A nanobody against the RNase III domain of Gloeobacter violaceus ribonuclease 3

The starting design was a nanobody that lay across a largely helical face of the RNase III domain of Gloeobacter violaceus ribonuclease 3, using both its CDR loops and its framework. Every structure and outcome here came from computer prediction, and none was measured.

Target sequence: LRRFAARFALSEPEALSWELLHRALIHPSWSAQEGGEDNDRLEFLGDEILRLLAAEFLYRADPELTVGEMTAVRSVLVSDVALAELAEGYDLGEFLVVGRSASGDERGRITRLADGFEAVIGALYLSTG

Starting nanobody: QVQLQESGGGLVQPGGSLRLSCAASGFTFNGNLVSWVRQAPGEGREWVSSIIWSRGYTYYADSVKGRFTIARDNVKNTLYLLMDSLKSDDTAVYYCARIDLYELTEISWGQGTQVTVSS

This is the structural model for those sequences.
């Protein structure tokens, strides 16, 4: 867990909630089998944060972007495939806790990685503000 | 040092086809979102299509679905836009653009290639 957190180059590691970060790594397929909490609510929060960050990037990157362009590109930037790409770059798949039934196909894997990435972002946001 | 160069534009009749290319130099497209955007004379830019390079997943504007195909060639490090069933409304300068998914610091643009659809 500590090695995973270090990959995000956090400036204030003492503020990090290890409980939240651990929860972000628990897919609902695991909690459905074993009980306990999972990453579902953190994913919800992280989705909104990533949309905000993507919108801010687009706003700053090119003042001549139209709102139509910004909307279209943001949807791709925060798509499951884009987020799974980022998640794999940080080796998130090695740390996800998934139930036996959820480990089947590539499309499902992309979704789980994307959800996990969003949940990690949510956990980091709550830890650091 | 990062450079994108479009080519393949030209004059075609309605119903015709063109293939646009975007070659990258100074970097590879891995880890990038790469897009086609167009601008008709006197209008704002319109997003056309995107590809997430590493996995090859593609996205299209409703106005071009079924007619345009975005494609990649990893060996040549080149993005393509295959345009079929062209209409006069497709007349525009077509730009290639890329975003590094891991850094999200800037958008790199090419210089554009003109497509003209005229009867």
């Amino acid at each position: 867990l500590r090695r995973f957190a270090a990959r995000f180059a956090l400036s204030e590691p003492e503020a990090l909630s290890w409980e939240l970060l651990h929860r972000a790594l628990i897919h609902p397929s695991w909690s459905a089998q074993e009980g306990g909490e999972d990453n579902d609510r953190l994913e919800f929060l992280g989705d909104e944060i990533l949309r905000l960050l993507a919108a801010e990037f687009l706003y700053r990157a090119d003042p001549e972007l139209t709102v139509g362009e910004m909307t279209a590109v943001r949807s791709v930037l925060v798509s499951d495939v884009a987020l799974a790409e980022l998640a794999e770059g940080y080796d998130l798949g090695e740390f996800l806790v998934v139930g036996r039934s959820a480990s089947g196909d590539e499309r499902g894997r992309i979704t789980r990685l994307a959800d996990g990435f969003e949940a990690v972002i949510g956990a980091l946001y709550l830890s650091t503000g | 040092q990062v450079q994108l160069q479009e080519s393949g534009g030209g004059l075609v009749q309605p119903g015709g086809s063109l293939r646009l290319s975007c070659a990258a130099s100074g970097f590879t497209f891995n880890g990038n979102l790469v897009s086609w955007v167009r601008q008709a004379p006197g209008e704002g830019r319109e997003w056309v299509s995107s590809i997430i390079w590493s996995r090859g997943y593609t996205y299209y504007a409703d106005s071009v679905k079924g007619r345009f195909t975005i494609a990649r060639d990893n060996v040549k490090n080149t993005l393509y836009l295959l345009m079929d069933s062209l209409k006069s409304d497709d007349t525009a300068v077509y730009y290639c653009a890329r975003i590094d998914l891991y850094e999200l610091t800037e958008i790199s643009w090419g210089q554009g290639t003109q497509v003209t659809v005229s009867s």

With each chain numbered sequentially, not by an antibody scheme, the binder's CDR2 covered target Val76 and Val81, while CDR3 reached target Phe57 and Glu85. Framework Arg45 formed salt bridges with target Asp62 and Glu69. Each mutant was made from, and compared with, the working design, meaning the best so far.

1. The CDR3 substitution p.Tyr102Arg left predicted binding about the same. Tyrosine had rested against target Glu85, Leu86 and Gly89 and hydrogen-bonded to the Glu85 backbone. Arginine exchanged all that for a salt bridge with Glu85, apparently an even trade.

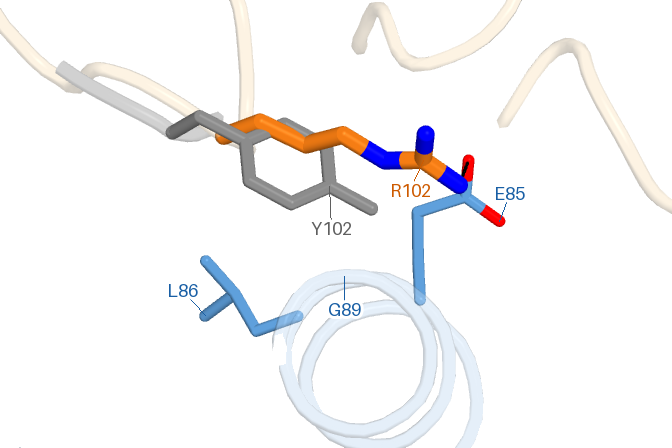
Binder p.Tyr102Arg is shown with the old side chain gray, the new one orange, and target Glu85, Leu86 and Gly89 blue. Here and below, any dashes link polar atoms that lie close in one sampled model; a bond that most other predictions lack is treated as absent in the text.

2. With p.Arg55Tyr + p.Tyr102Leu + p.Thr105Ser, the nanobody was expected to bind much as before. In CDR2, Tyr55 replaced salt bridges with broader packing. Leu102 lost the hydrogen bond to target Glu85 but reached target Tyr90, and Ser105 stayed peripheral. Gains and losses may have cancelled.

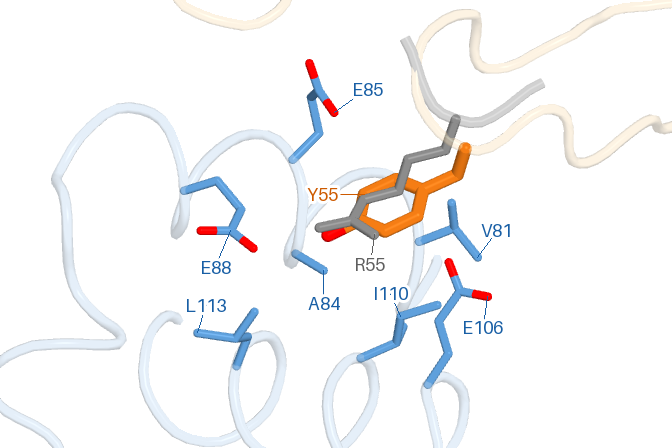
Binder p.Arg55Tyr is shown among target Val81, Ala84, Glu85, Glu88, Glu106 and Ile110.

3. The CDR3 mutant p.Glu106Pro was predicted to bind more weakly. The glutamate had only grazed target Phe57, and proline only grazed target Ala61. Proline restricts the backbone and may have strained the loop; elsewhere, binder Arg45 lost its salt bridge with target Asp62.

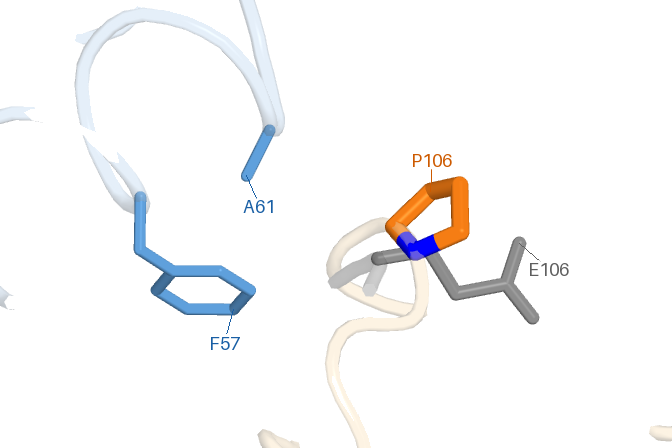
Binder p.Glu106Pro appears beside target Phe57 and Ala61.

4. In CDR2, p.Tyr59Asp made no real difference to predicted binding. Tyrosine had leaned on target Val76, whereas the shorter aspartate scarcely reached it, suggesting that this aromatic contact was dispensable.

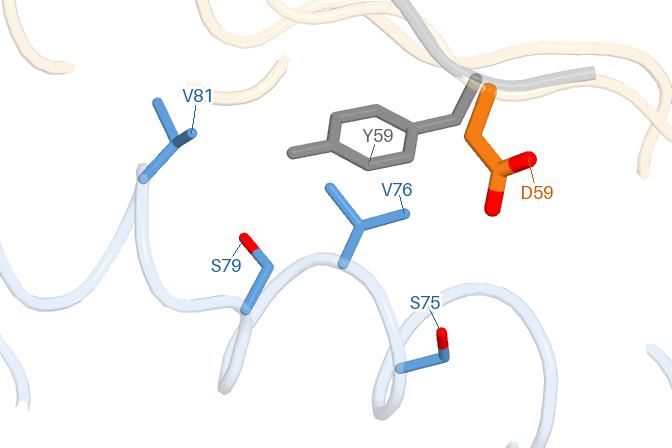
Binder p.Tyr59Asp is drawn with target Ser75, Val76, Ser79 and Val81.

5. The mutant p.Leu33Met + p.Tyr57Trp + p.Glu106Phe was expected to be a weaker binder. In CDR1, Met33 added target Val73 and Leu77 to the existing Val76 contact. Trp57 exchanged target Ile110 for Arg107, and Phe106 hardly met the target. Bulkier side chains brought no net benefit, though none could be blamed individually.

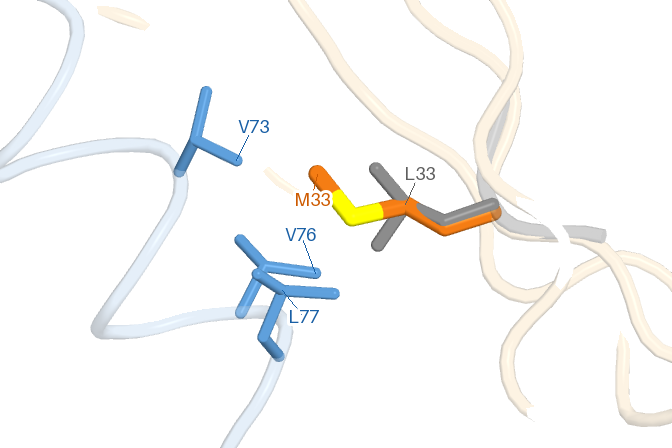
Binder p.Leu33Met is shown against target Val73, Val76 and Leu77.

6. Alone, p.Arg55Tyr was predicted to bind slightly more tightly, and it became the working design. Arginine had touched target Val81 and formed salt bridges with target Glu88 and Glu106. Tyrosine kept Val81 and spread over target Ala84, Glu85 and Ile110. A ring seemed to suit this partly nonpolar patch a little better than a flexible, charged side chain.

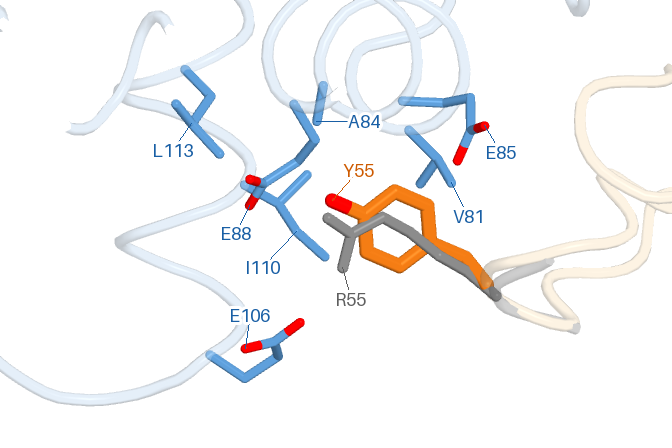
Binder p.Arg55Tyr appears with target Val81, Ala84, Glu85, Glu88, Glu106 and Ile110.

7. The CDR3 substitution p.Leu104Trp was expected to make a stronger binder, and it was carried forward. Leucine had engaged only target Phe57, while tryptophan also reached Leu53, Ala54 and Leu77. Its broad indole ring probably filled a hydrophobic hollow between target helices that leucine had left partly empty.

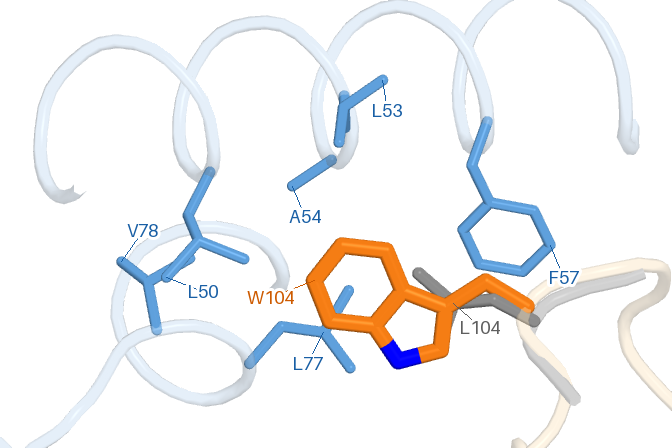
Binder p.Leu104Trp is shown among target Leu50, Leu53, Ala54, Phe57, Leu77 and Val78.

8. Combining p.Ile52Gly + p.Tyr57Ile + p.Trp104Tyr gave a mutant predicted to bind far more weakly. Gly52 gave up the packing against target Val76, Val81 and Ala82, Ile57 lost target Arg107, and Tyr104 left the hollow for target Arg2. The whole nanobody shifted, plausibly because two hydrophobic anchors went at once.

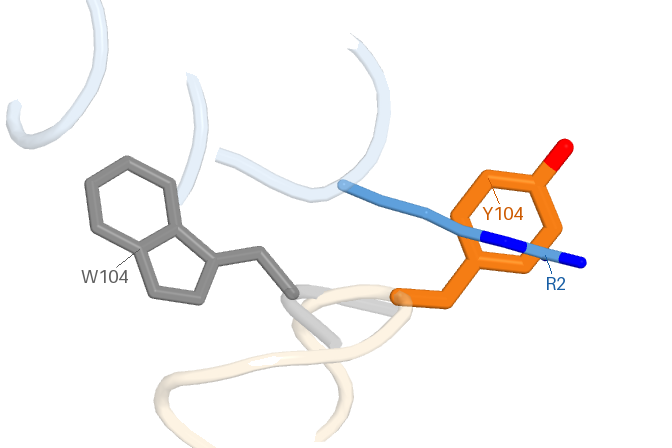
Binder p.Trp104Tyr is drawn near target Arg2, with the old binder laid onto the new pose.

9. After p.Thr105Val, predicted binding was essentially unchanged. Both side chains merely brushed target Phe57 from the edge of CDR3. A new salt bridge between binder Glu103 and target Arg3 brought no evident advantage.

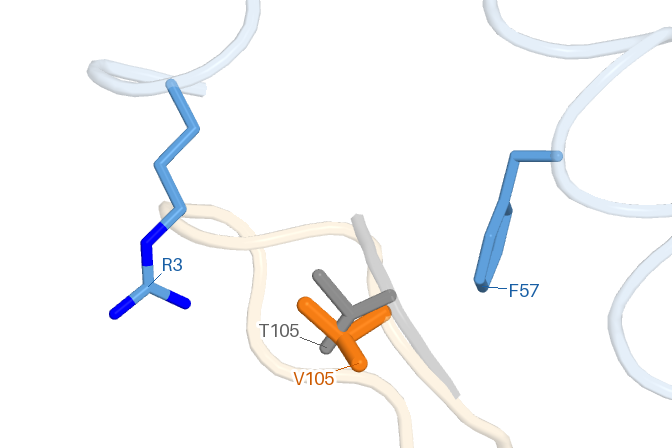
Binder p.Thr105Val appears beside target Arg3 and Phe57.

10. The mutant p.Thr105Ser was expected to bind about as tightly as the working design. Serine, like threonine, only skimmed target Phe57, so the missing methyl group seemed to matter little.

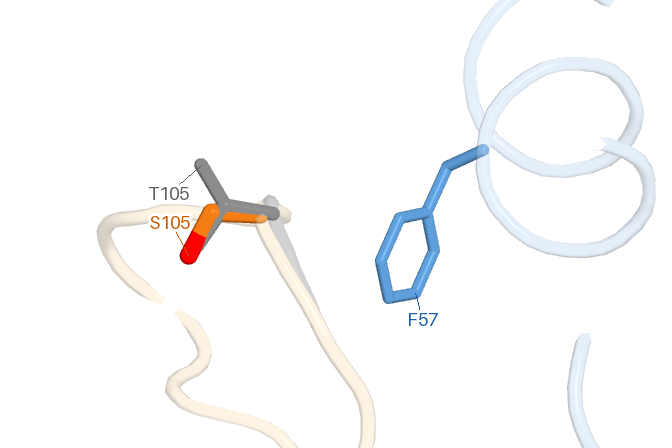
Binder p.Thr105Ser is shown next to target Phe57.

11. With p.Asn32Ser + p.Tyr102His + p.Thr105Ser, the nanobody was predicted to bind slightly more tightly, and all three entered the working design. His102 hydrogen-bonded to the side chain of target Glu85 instead of its backbone, and let go of target Leu86 and Gly89. Binder position 32 had no lasting contact before or after, and 105 remained marginal. Histidine was thus a plausible contributor, but it was never tested alone.

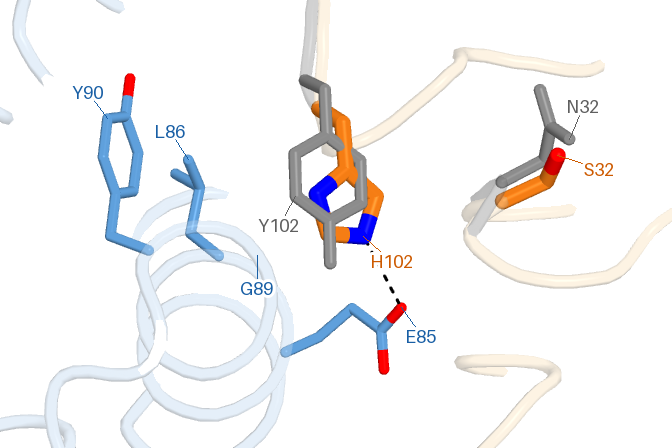
Binder p.Tyr102His and p.Asn32Ser are drawn with target Glu85, Leu86, Gly89 and Tyr90.

12. The combination p.Leu101Tyr + p.His102Tyr + p.Trp104Leu was expected to be a far weaker binder. Both tyrosines lay against target Glu85 and Leu86, but Leu104 kept only target Phe57, losing Leu53, Ala54, Leu77 and Leu86. Since this undid mutant 7, emptying the hollow probably explained part of the drop.

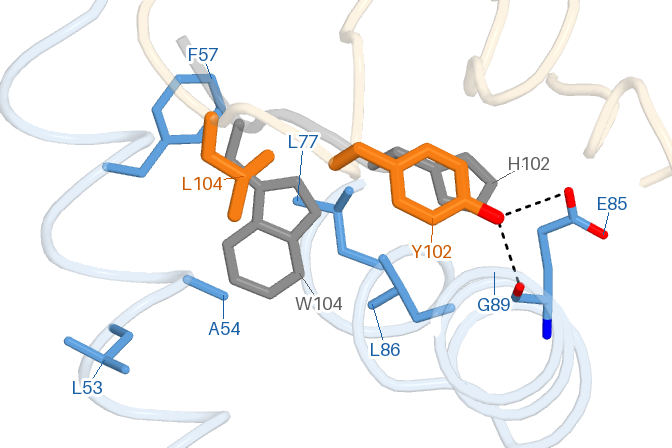
Binder p.His102Tyr and p.Trp104Leu appear with target Leu53, Phe57, Leu77, Glu85 and Leu86.

13. By itself, p.Trp104Met was predicted to bind about equally well, and the working design kept tryptophan. Methionine held target Phe57 and Leu77 while giving up the rest of the hollow. Its long, flexible side chain may have fitted where branched leucine could not, so an aromatic ring did not appear essential.

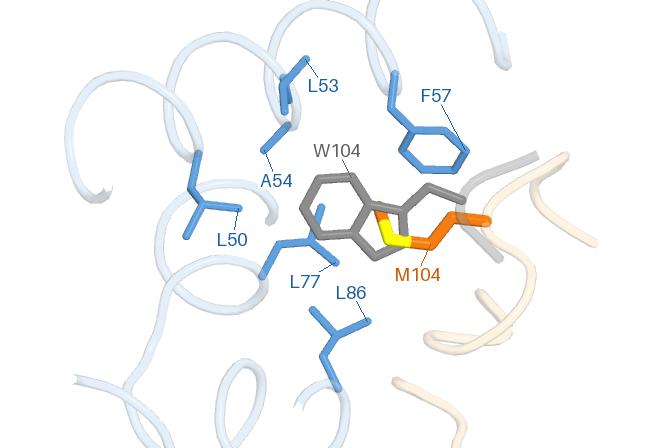
Binder p.Trp104Met is shown among target Leu53, Ala54, Phe57, Leu77 and Leu86.

14. In CDR3, p.Ile99Leu was expected to yield a weaker binder. Both isomers touched target Phe57 and Leu77, so their own contacts did not explain the result. The altered branching may have nudged the interface, since binder Arg45, Ser50 and Leu101 lost contacts with target Thr66, Val76 and Ala82, respectively.

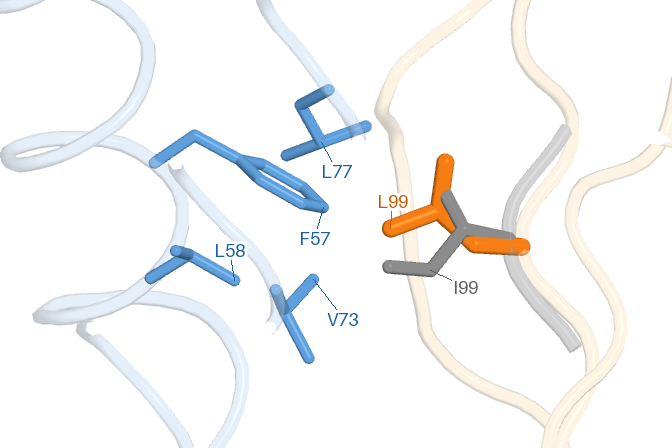
Binder p.Ile99Leu is drawn against target Phe57, Leu58, Val73 and Leu77.

15. The mutant p.Gly31Arg + p.Ile99Leu + p.Trp104Val was predicted to bind far more weakly. In CDR1, Arg31 gained a salt bridge with target Glu85, which glycine had scarcely approached. However, the short Val104 retained only target Phe57, a loss that likely compounded the cost of Leu99.

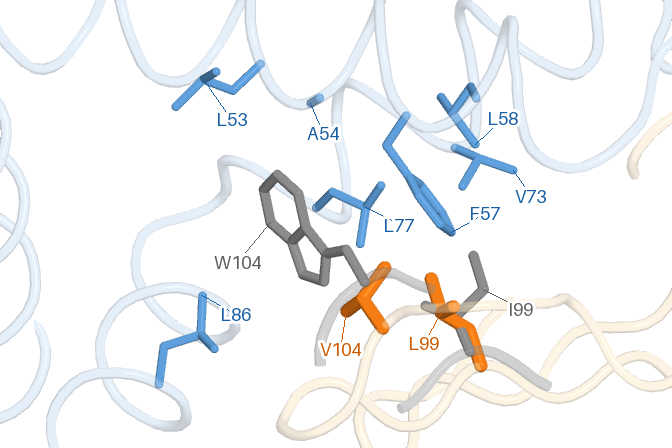
Binder p.Trp104Val and p.Ile99Leu appear with target Leu53, Phe57, Leu58, Val73, Leu77 and Leu86.

16. For p.Leu33Ala + p.Ser54Arg + p.Trp104Met, expected binding stayed about level. Ala33 largely withdrew from target Val76 and Leu77, and Met104 this time held only target Phe57. Arg54 replaced a hydrogen bond to target Glu85 with a salt bridge and also leaned on target Glu88, which may have compensated.

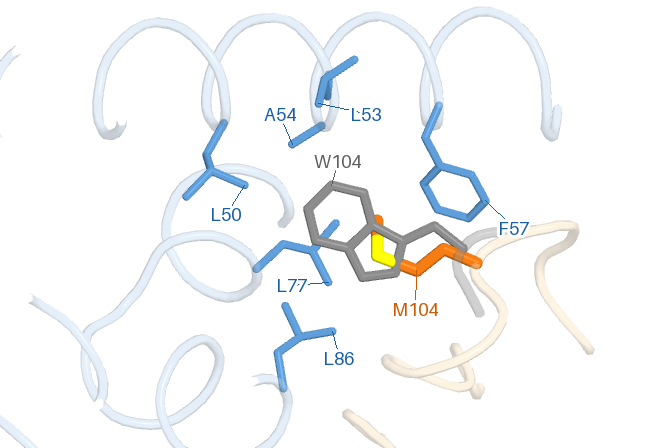
Binder p.Trp104Met is drawn with target Leu53, Ala54, Phe57, Leu77 and Leu86.

The best design overall was mutant 11, which differed from the start by p.Asn32Ser + p.Arg55Tyr + p.Tyr102His + p.Leu104Trp + p.Thr105Ser. It was predicted to bind far more tightly than the starting nanobody, and its interface was modelled with confidence.

Final nanobody: QVQLQESGGGLVQPGGSLRLSCAASGFTFNGSLVSWVRQAPGEGREWVSSIIWSYGYTYYADSVKGRFTIARDNVKNTLYLLMDSLKSDDTAVYYCARIDLHEWSEISWGQGTQVTVSS

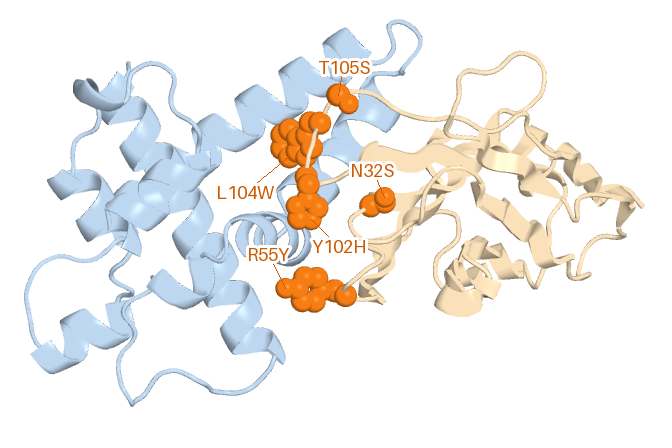
The final complex is shown with the target pale blue, the binder pale orange, and the side chains that differ from the start as orange spheres.

The predictions favored a binder that covered two hydrophobic patches. Around target Phe57 and Leu77, they preferred isoleucine to leucine at binder position 99, and a far-reaching nonpolar side chain at 104: tryptophan, with methionine about as good. Around target Val76, Val81 and Ile110, binder Ile52, Tyr55 and Tyr57 supplied much of the packing, with tyrosine slightly preferred to arginine at 55. Polar contacts completed the interface, with binder Ser54 and His102 meeting target Glu85, and framework Arg45 pairing with target Asp62 and Glu69, although Arg45 was never varied.

Binder positions 59 and 105 tolerated the substitutions tried. The predictions argued against proline at 106 and, most strongly, against combinations that put leucine, valine or tyrosine at 104, one of which also stripped away the Ile52 side chain. On this surface, they rewarded well-fitted nonpolar packing more than additional salt bridges.